# A nanobody against a PemK/MazF family toxin

The target was a bacterial type II toxin-antitoxin system toxin of the PemK/MazF family.

Target sequence: MRRGTVVLTPFPFTDFSGAKVRPAVVVFRSDRPGDDVILAFVSSVVPPRPLPTDLVVDPSHPHFRETGLKVPSIVKCDKLGTVQRRIILGELGQLSATLLRELDQRLRHALNL

Starting nanobody, numbered sequentially along the chain: QVQLVESGGGLVQAGGSLRLSCAASESIDGALFLGWFRQAPGPEREFVATIRNSNGSTYYRNSVKGRFTISRDNAKNTVYLQMNNMKPEDTAVYYCAAFLQDPEDPNEYELYWGQGTQVTVSS

The predicted pose of the binder on its target:
């Protein structure tokens, strides 16, 4: 799986303590042994004024259906976590090239780069 | 309410094979994924495999990849786990799961679990 893959996971939790799983976006695949990934949290709660670090993924975007998301959502680029790949339960879809470029901009902002 | 019932568990020698079945009480065509999880003695239930209902694509835990195969009967309502070249570390209670969309949040999914079937791999 590559950057911009939308996955199902219990993230931000690292086990199955709840009955629910939710989408996250693969931001980085580690080159270290262990096959870890960095995920960004996805929320269906879109605030009236999204933060500069929020990537709004809206049904009006071209290729929204390819993301596998069902409602207007935000990718919280300031809510990152390194997780073992084993907690990923499947792939929902993929961000478009346009959304990936926007993701990169929000990630740069989140990291003060 | 979807009820999932696993069968096919039992005792097998290392290197052997077992096939697990999971029967659903009603149609599972609305589920996004069907899957298998397992729990060895200890606190953690772990992911084994999922299959996407819409296109049959599969996703596996790395330690079972190439040895286990998840599949679904085209007649519906049954998912299988073919387990080959089994190892003692595969010993666990195996659970079937269905991923159903959360009625309150369309991006979220709830896992509905079966009751489990014991698999024991002797050395």

All structures and outcomes described here came from computation, and none reflects a measured affinity.

## CDR3 and its strand pairing

The first candidate combined the binder replacements N53→G, Y109→F and L111→F, and the modelled interface deteriorated severely. In the starting design, Y109 and L111 of CDR3 had paired their backbones with target V21 and A19, while their side chains rested on target L8 and V21. N53, in CDR2, had no stable contact. The candidate could not be placed with confidence, so its contacts offered no explanation.

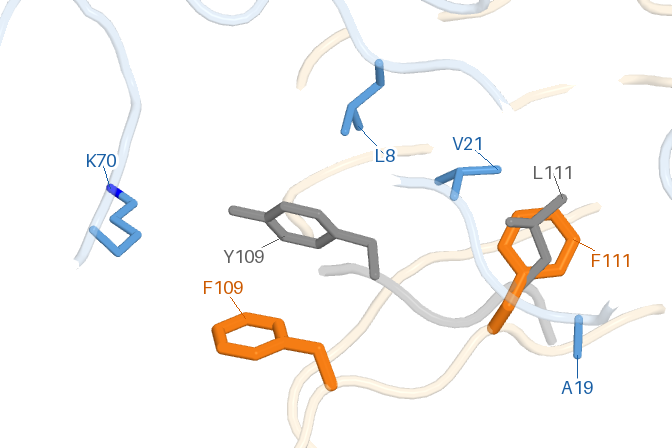
Y109→F and L111→F are laid onto the earlier design's pose near target L8, A19 and V21, with old side chains gray, new ones orange and target residues blue. Here and below, any dashes link polar atoms that lie close in one sampled model; only those that persist from model to model count as bonds in the text.

With only Y109→F and L111→F, computed binding again went far down. F109 kept the backbone hydrogen bond to target V21. F111 reached into a hydrophobic cluster of target F16, V21 and L89, but no longer paired with target A19, and binder R52 lost its bond to the backbone of target E91. The larger ring may have gained nonpolar contact at the expense of fit elsewhere.

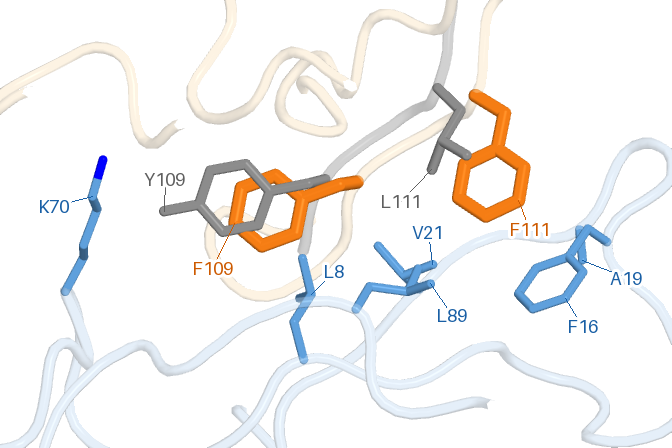
Y109→F and L111→F are shown with target L8, F16, A19, V21 and L89.

N107→L together with L111→F was predicted to be very damaging. Binder N107 had hydrogen-bonded to target S73 and the backbone of target K70. Leucine, unable to do either, lay against target P23, V42, S43, S44 and V71. This time F111 kept the pairing with target A19, so loss of that bond could not be a general explanation. Binder E108 and E110 gained salt bridges to target K20, while R52 again let go of target E91.

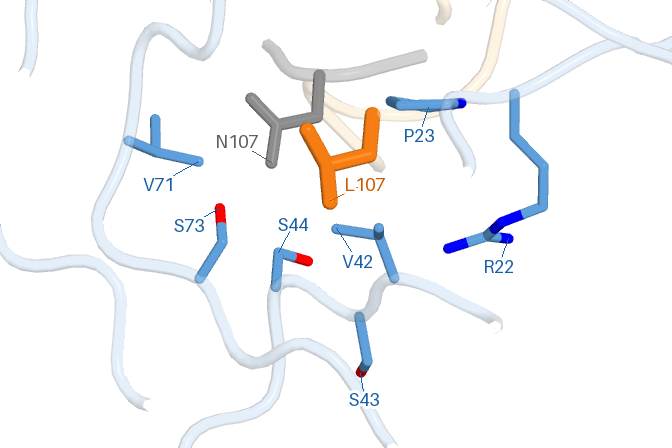
N107→L is shown among target P23, V42, S43, S44, V71 and S73.

Pairing F33→L with N107→L was expected to hurt, though less severely. The CDR1 ring of F33 had spanned target L8, G90 and L92, whereas the smaller leucine reached only L8. Binder L107 sat as in the previous candidate. Reduced coverage of this nonpolar patch was a plausible cost, but the two effects could not be separated.

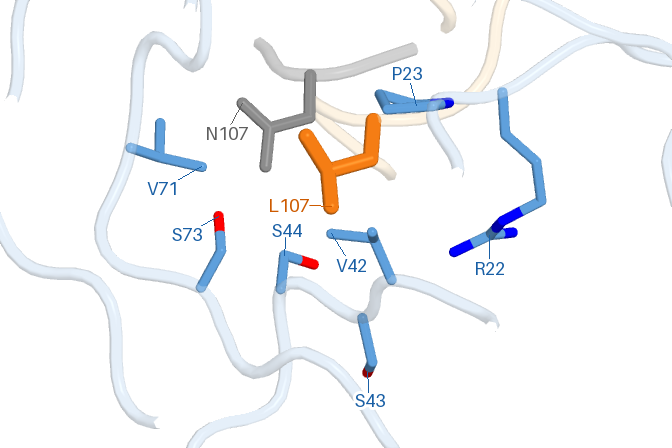
N107→L is shown beside target P23, S44, V71 and S73.

## CDR2 and the neighbouring loops

A candidate carrying Y59→K and L111→F was much less likely to bind, by the model, and had no reliable pose. Binder Y59 had covered target M1, I88, L89 and G90. Lysine removed that broad aromatic surface and put a positive charge in the vicinity of target R85 and R86. Either could have been unfavorable, although L111→F clouded the attribution.

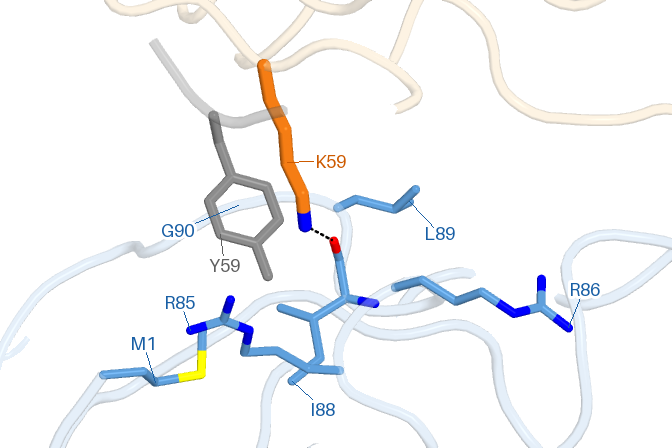
Y59→K is shown with target M1, R85, R86, I88, L89 and G90.

D29→S with L111→F also sent computed binding sharply down, leaving the nanobody's placement uncertain. D29, in CDR1, had no lasting contact to lose. The recurring L111→F was therefore the more obvious suspect, at least in these surroundings, though it was not tested alone.

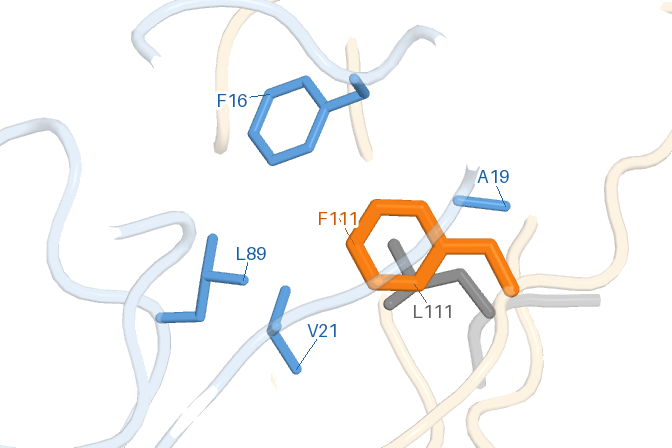
L111→F is shown near target F16, A19, V21 and L89.

The modelled interface deteriorated greatly with T50→P, Y109→R and E110→Y, and no dependable pose emerged. Binder T50 had hydrogen-bonded to the backbone of target L89, and proline has no hydrogen to donate and fits poorly within a strand. Arginine at 109 brought charge to the position beside target L8, while tyrosine at 110 removed an acid lying against target K20. Any of these might have been responsible.

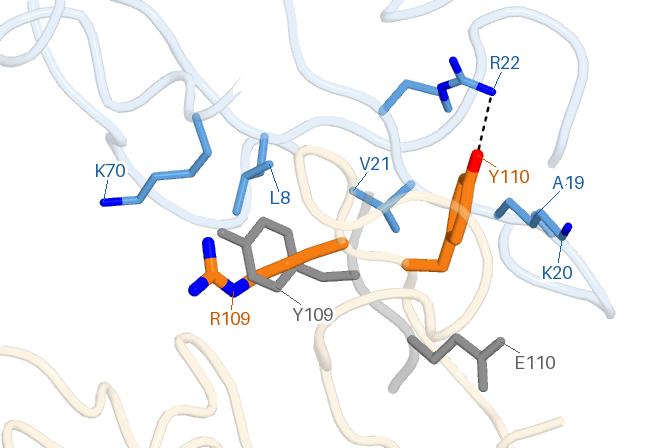
Y109→R and E110→Y are shown with target L8, K20, V21 and R22.

D102→S and N107→G were jointly predicted to be highly damaging, and the binding mode became unclear. Binder D102 had formed a salt bridge with target K20, and N107 had touched target P23, K70 and S73. Glycine offered neither hydrogen-bonding groups on a side chain nor nonpolar bulk, and may also have made CDR3 too flexible.

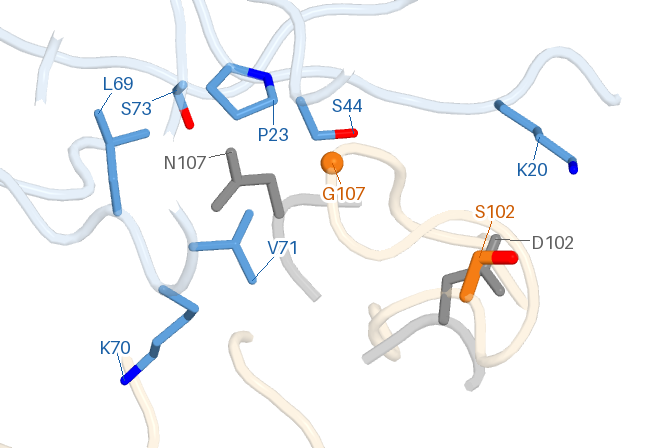
N107→G and D102→S are shown near target K20, P23, K70 and S73.

With R52→K and S54→D in CDR2, the modelled interface improved. Binder R52 had hydrogen-bonded to the backbone of target E91 and L92, whereas lysine simply lay against L92. Neither serine nor aspartate at 54 contacted the target consistently. The contacts did not account for the gain, but they suggested that the arginine's bonds were dispensable. This candidate became the current lead, and both replacements were carried forward.

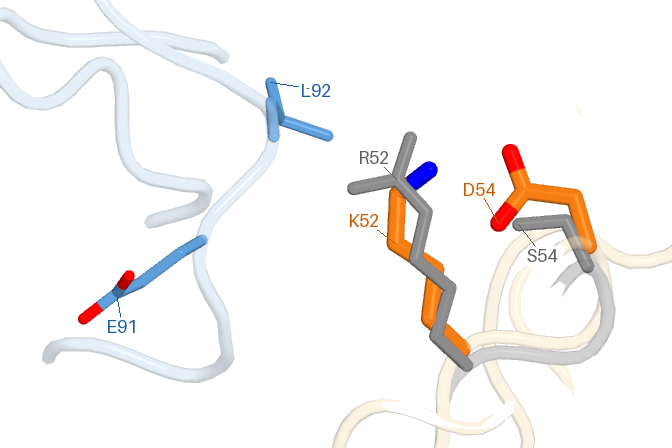
R52→K and S54→D are shown beside target E91 and L92.

## CDR3 around target K20 and V71

Adding Q101→W and L111→Y to the current lead was expected to hurt a great deal. Binder Q101 had only grazed target K70, while L111 had rested on target V21 and paired with A19. Both replacements added bulk, and tyrosine brought a hydroxyl to a largely nonpolar site. Without a trustworthy pose, crowding remained a conjecture.

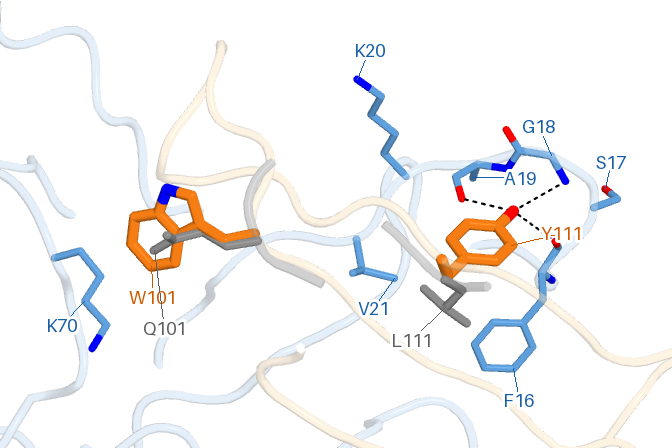
L111→Y and Q101→W are shown with target F16, A19, V21 and K70.

The combination K52→R, Y109→F and L111→F was predicted to be tolerated, performing about as well as the current lead without displacing it. R52 regained its bonds to target E91 and L92, and both phenylalanines kept their backbone pairing, with F111 lying along target G18 to V21. Binder Y59 gained a hydrogen bond to target R85, while F99 drew away from target L8. This sequence differed from the much poorer second candidate only by D54, which implied that the aspartate helped here despite its lack of steady contact.

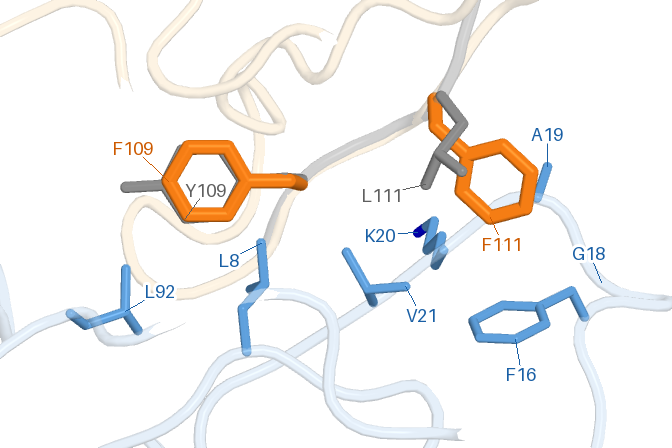
Y109→F and L111→F are shown with target L8, G18, A19, K20 and V21.

When N107→L and L111→F were made in the current lead, computed binding went down steeply. L107 again traded hydrogen bonds for contact with the surface around target P23 and V71. F111 lost the backbone bond to target A19, binder F99 left target L8, and binder N62 lost a hydrogen bond to target D35. The new CDR2 residues had evidently not rescued this pair.

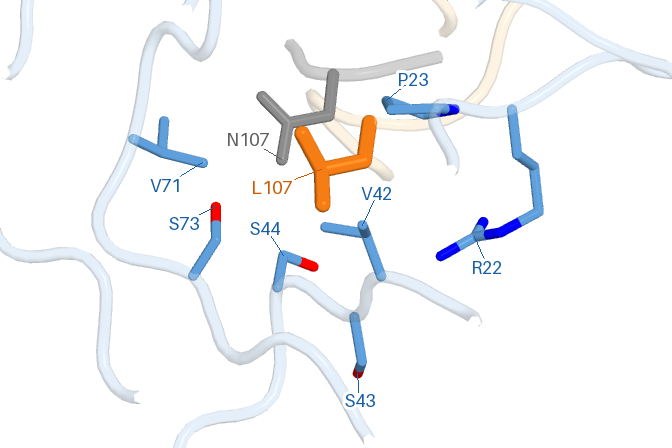
N107→L is shown among target P23, V42, S43, S44 and V71.

F33→H with D105→P made the nanobody far less likely to bind, by the model, and gave no convincing pose. Histidine placed a more polar ring where F33 had covered target L8, G90 and L92. Proline removed the carboxylate through which binder D105 had hydrogen-bonded to target S44, and it constrained the loop backbone. Both were plausible liabilities.

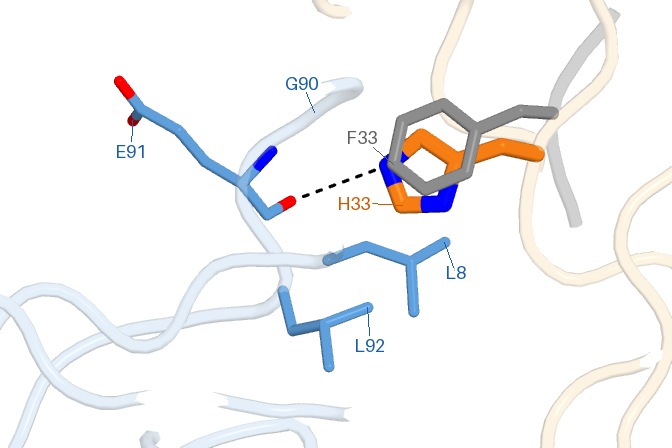
F33→H is shown with target L8, G90, E91 and L92.

D102→T with N107→L was predicted to be advantageous. T102 gave up the salt bridge to target K20 and made no stable contact, while L107 settled against target P23, S43, S44 and V71. Binder D105 gained a salt bridge to target R22, E108 and L32 came against target K20 and L8 respectively, and R61 was no longer close to the like-charged target R86. Leucine at 107 had previously appeared only alongside L111→F or F33→L, so those partners may have masked its value, or T102 may have let the loop accommodate it. The candidate became the current lead with both replacements.

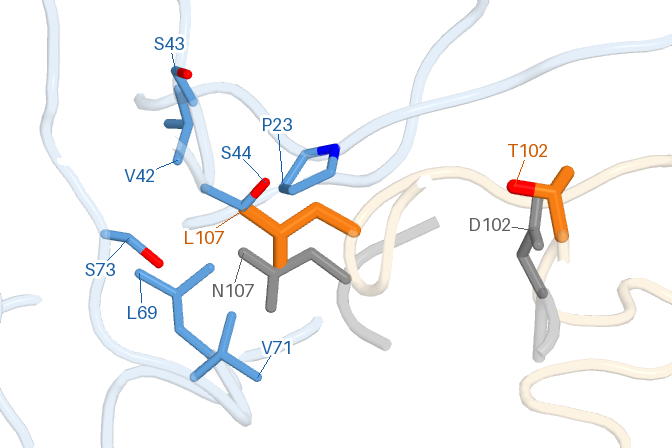
N107→L and D102→T are shown near target P23, S43, S44 and V71.

## The surfaces around target L8 and L89

Computed binding went down with F33→L and E108→K. As before, L33 retained target L8 but lost G90 and L92. Binder E108 had lain against target K20 and R22, forming a salt bridge with K20, and lysine instead put a positive charge near R22. Binder E104 picked up a salt bridge to target K20, which apparently did not offset the smaller nonpolar footprint and likely repulsion.

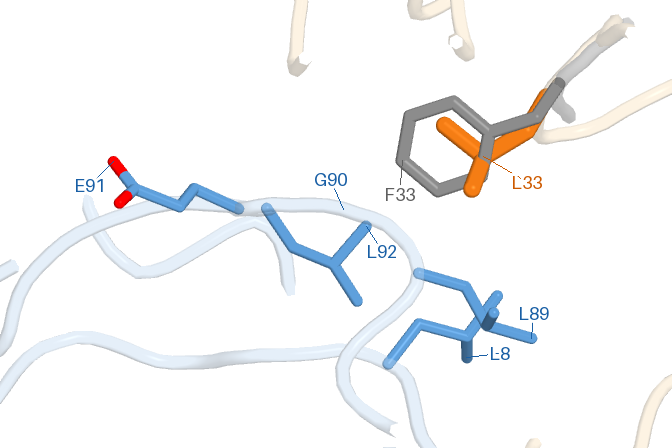
F33→L is shown with target L8, G90 and L92.

The modelled interface also deteriorated under K52→Q and P106→A. Glutamine only brushed target E91 and L92, where lysine had rested on L92. Alanine kept the contact with target V71 but lost the one proline had made with S44. Both positions thus covered less of the target, and losing proline's rigidity may have loosened CDR3.

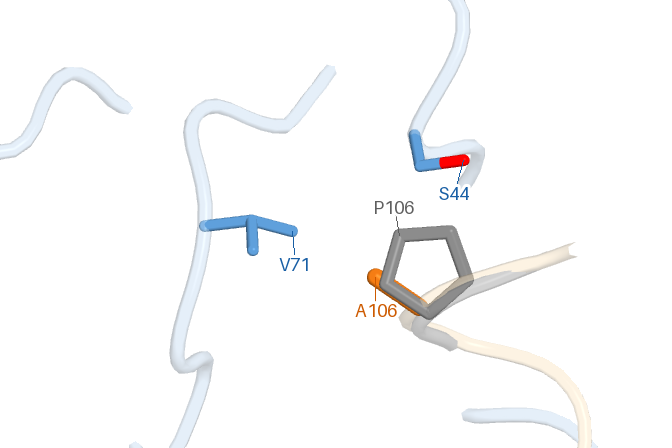
P106→A is shown beside target S44 and V71.

P106→Q with Y109→I was expected to hurt badly. Q106 likewise touched target V71 but not S44. I109 preserved the backbone pairing with target V21 and contacted both L8 and V21, yet binder L32 lost target L8 and F99 lost target V21. Although L107 reached target V42, exchanging a flat ring for a branched side chain may have disturbed the packing around position 109.

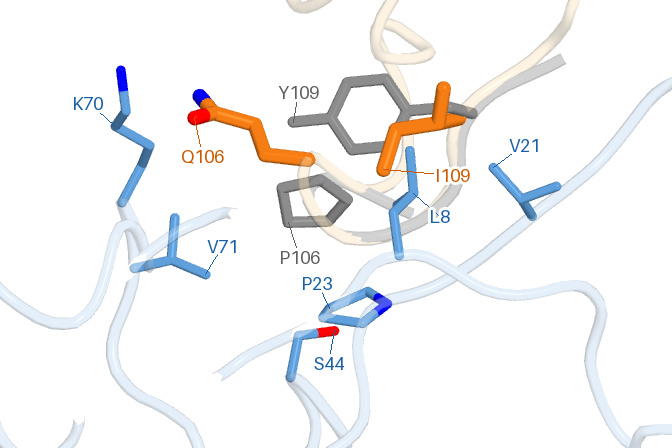
Y109→I and P106→Q are shown with target L8, V21, S44 and V71.

A candidate with F99→I, Y109→F and L111→F was more likely to bind, by the model. Binder F99 had touched target L8, V21 and L89, and isoleucine kept only L89. F111 occupied the cluster of target F16, V21 and L89, giving up its bond to A19, while F109 retained target L8 and the pairing with V21. Binder L32 left target L8, and E108 lost its salt bridge to target K20. Since F99 and F111 could both reach V21 and L89, a smaller residue at 99 may have made room for the ring at 111, though this was not tested in isolation. All three replacements were kept.

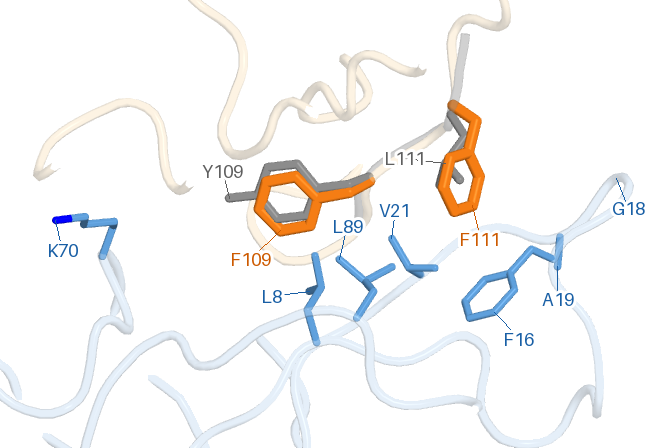
Y109→F and L111→F are shown with target L8, F16, V21 and L89.

## The interface as a whole

That candidate was the best overall, with a confidently modelled interface and predicted binding far above that of the starting design. It carried R52→K, S54→D, F99→I, D102→T, N107→L, Y109→F and L111→F.

Final sequence: QVQLVESGGGLVQAGGSLRLSCAASESIDGALFLGWFRQAPGPEREFVATIKNDNGSTYYRNSVKGRFTISRDNAKNTVYLQMNNMKPEDTAVYYCAAILQTPEDPLEFEFYWGQGTQVTVSS

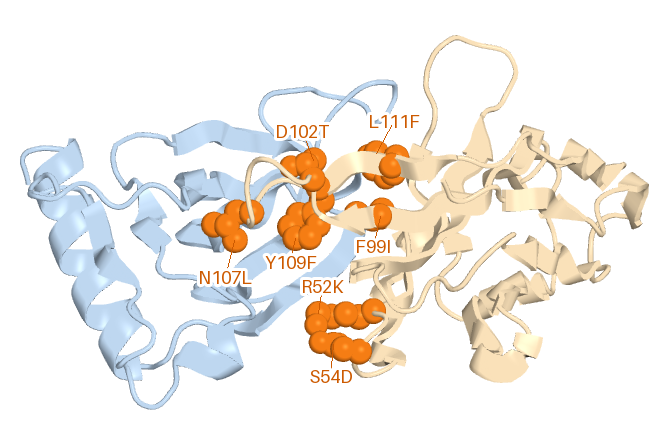
The final complex is shown with the target pale blue, the binder pale orange and the side chains that differ from the start as orange spheres.

The predictions favored broad hydrophobic coverage of target L8, F16, V21 and I88 to L92. Binder F33 and Y59 supplied aromatic faces, framework F37, F47 and W113 met target F16, and T50 hydrogen-bonded to the backbone of target L89. In CDR3, the preferred arrangement was an aromatic residue at 109, paired through its backbone with target V21, and phenylalanine at 111 alongside the smaller I99.

Around target P23, S44 and V71, the model preferred proline at binder 106 and leucine at 107, the latter accompanied by T102. Acidic side chains at 105 and 108 suited target R22 and K20. In CDR2 it favored K52 with D54, although arginine at 52 also appeared workable.

Best avoided, on these predictions, were smaller or more polar residues at 33, lysine at 59 or 108, proline at 50 or 105, glycine at 107, and a ring at 111 without supporting changes. Because the replacements were made in groups, these cautions were inferences about individual positions, and the same side chain could belong to a better or a worse candidate depending on its partners.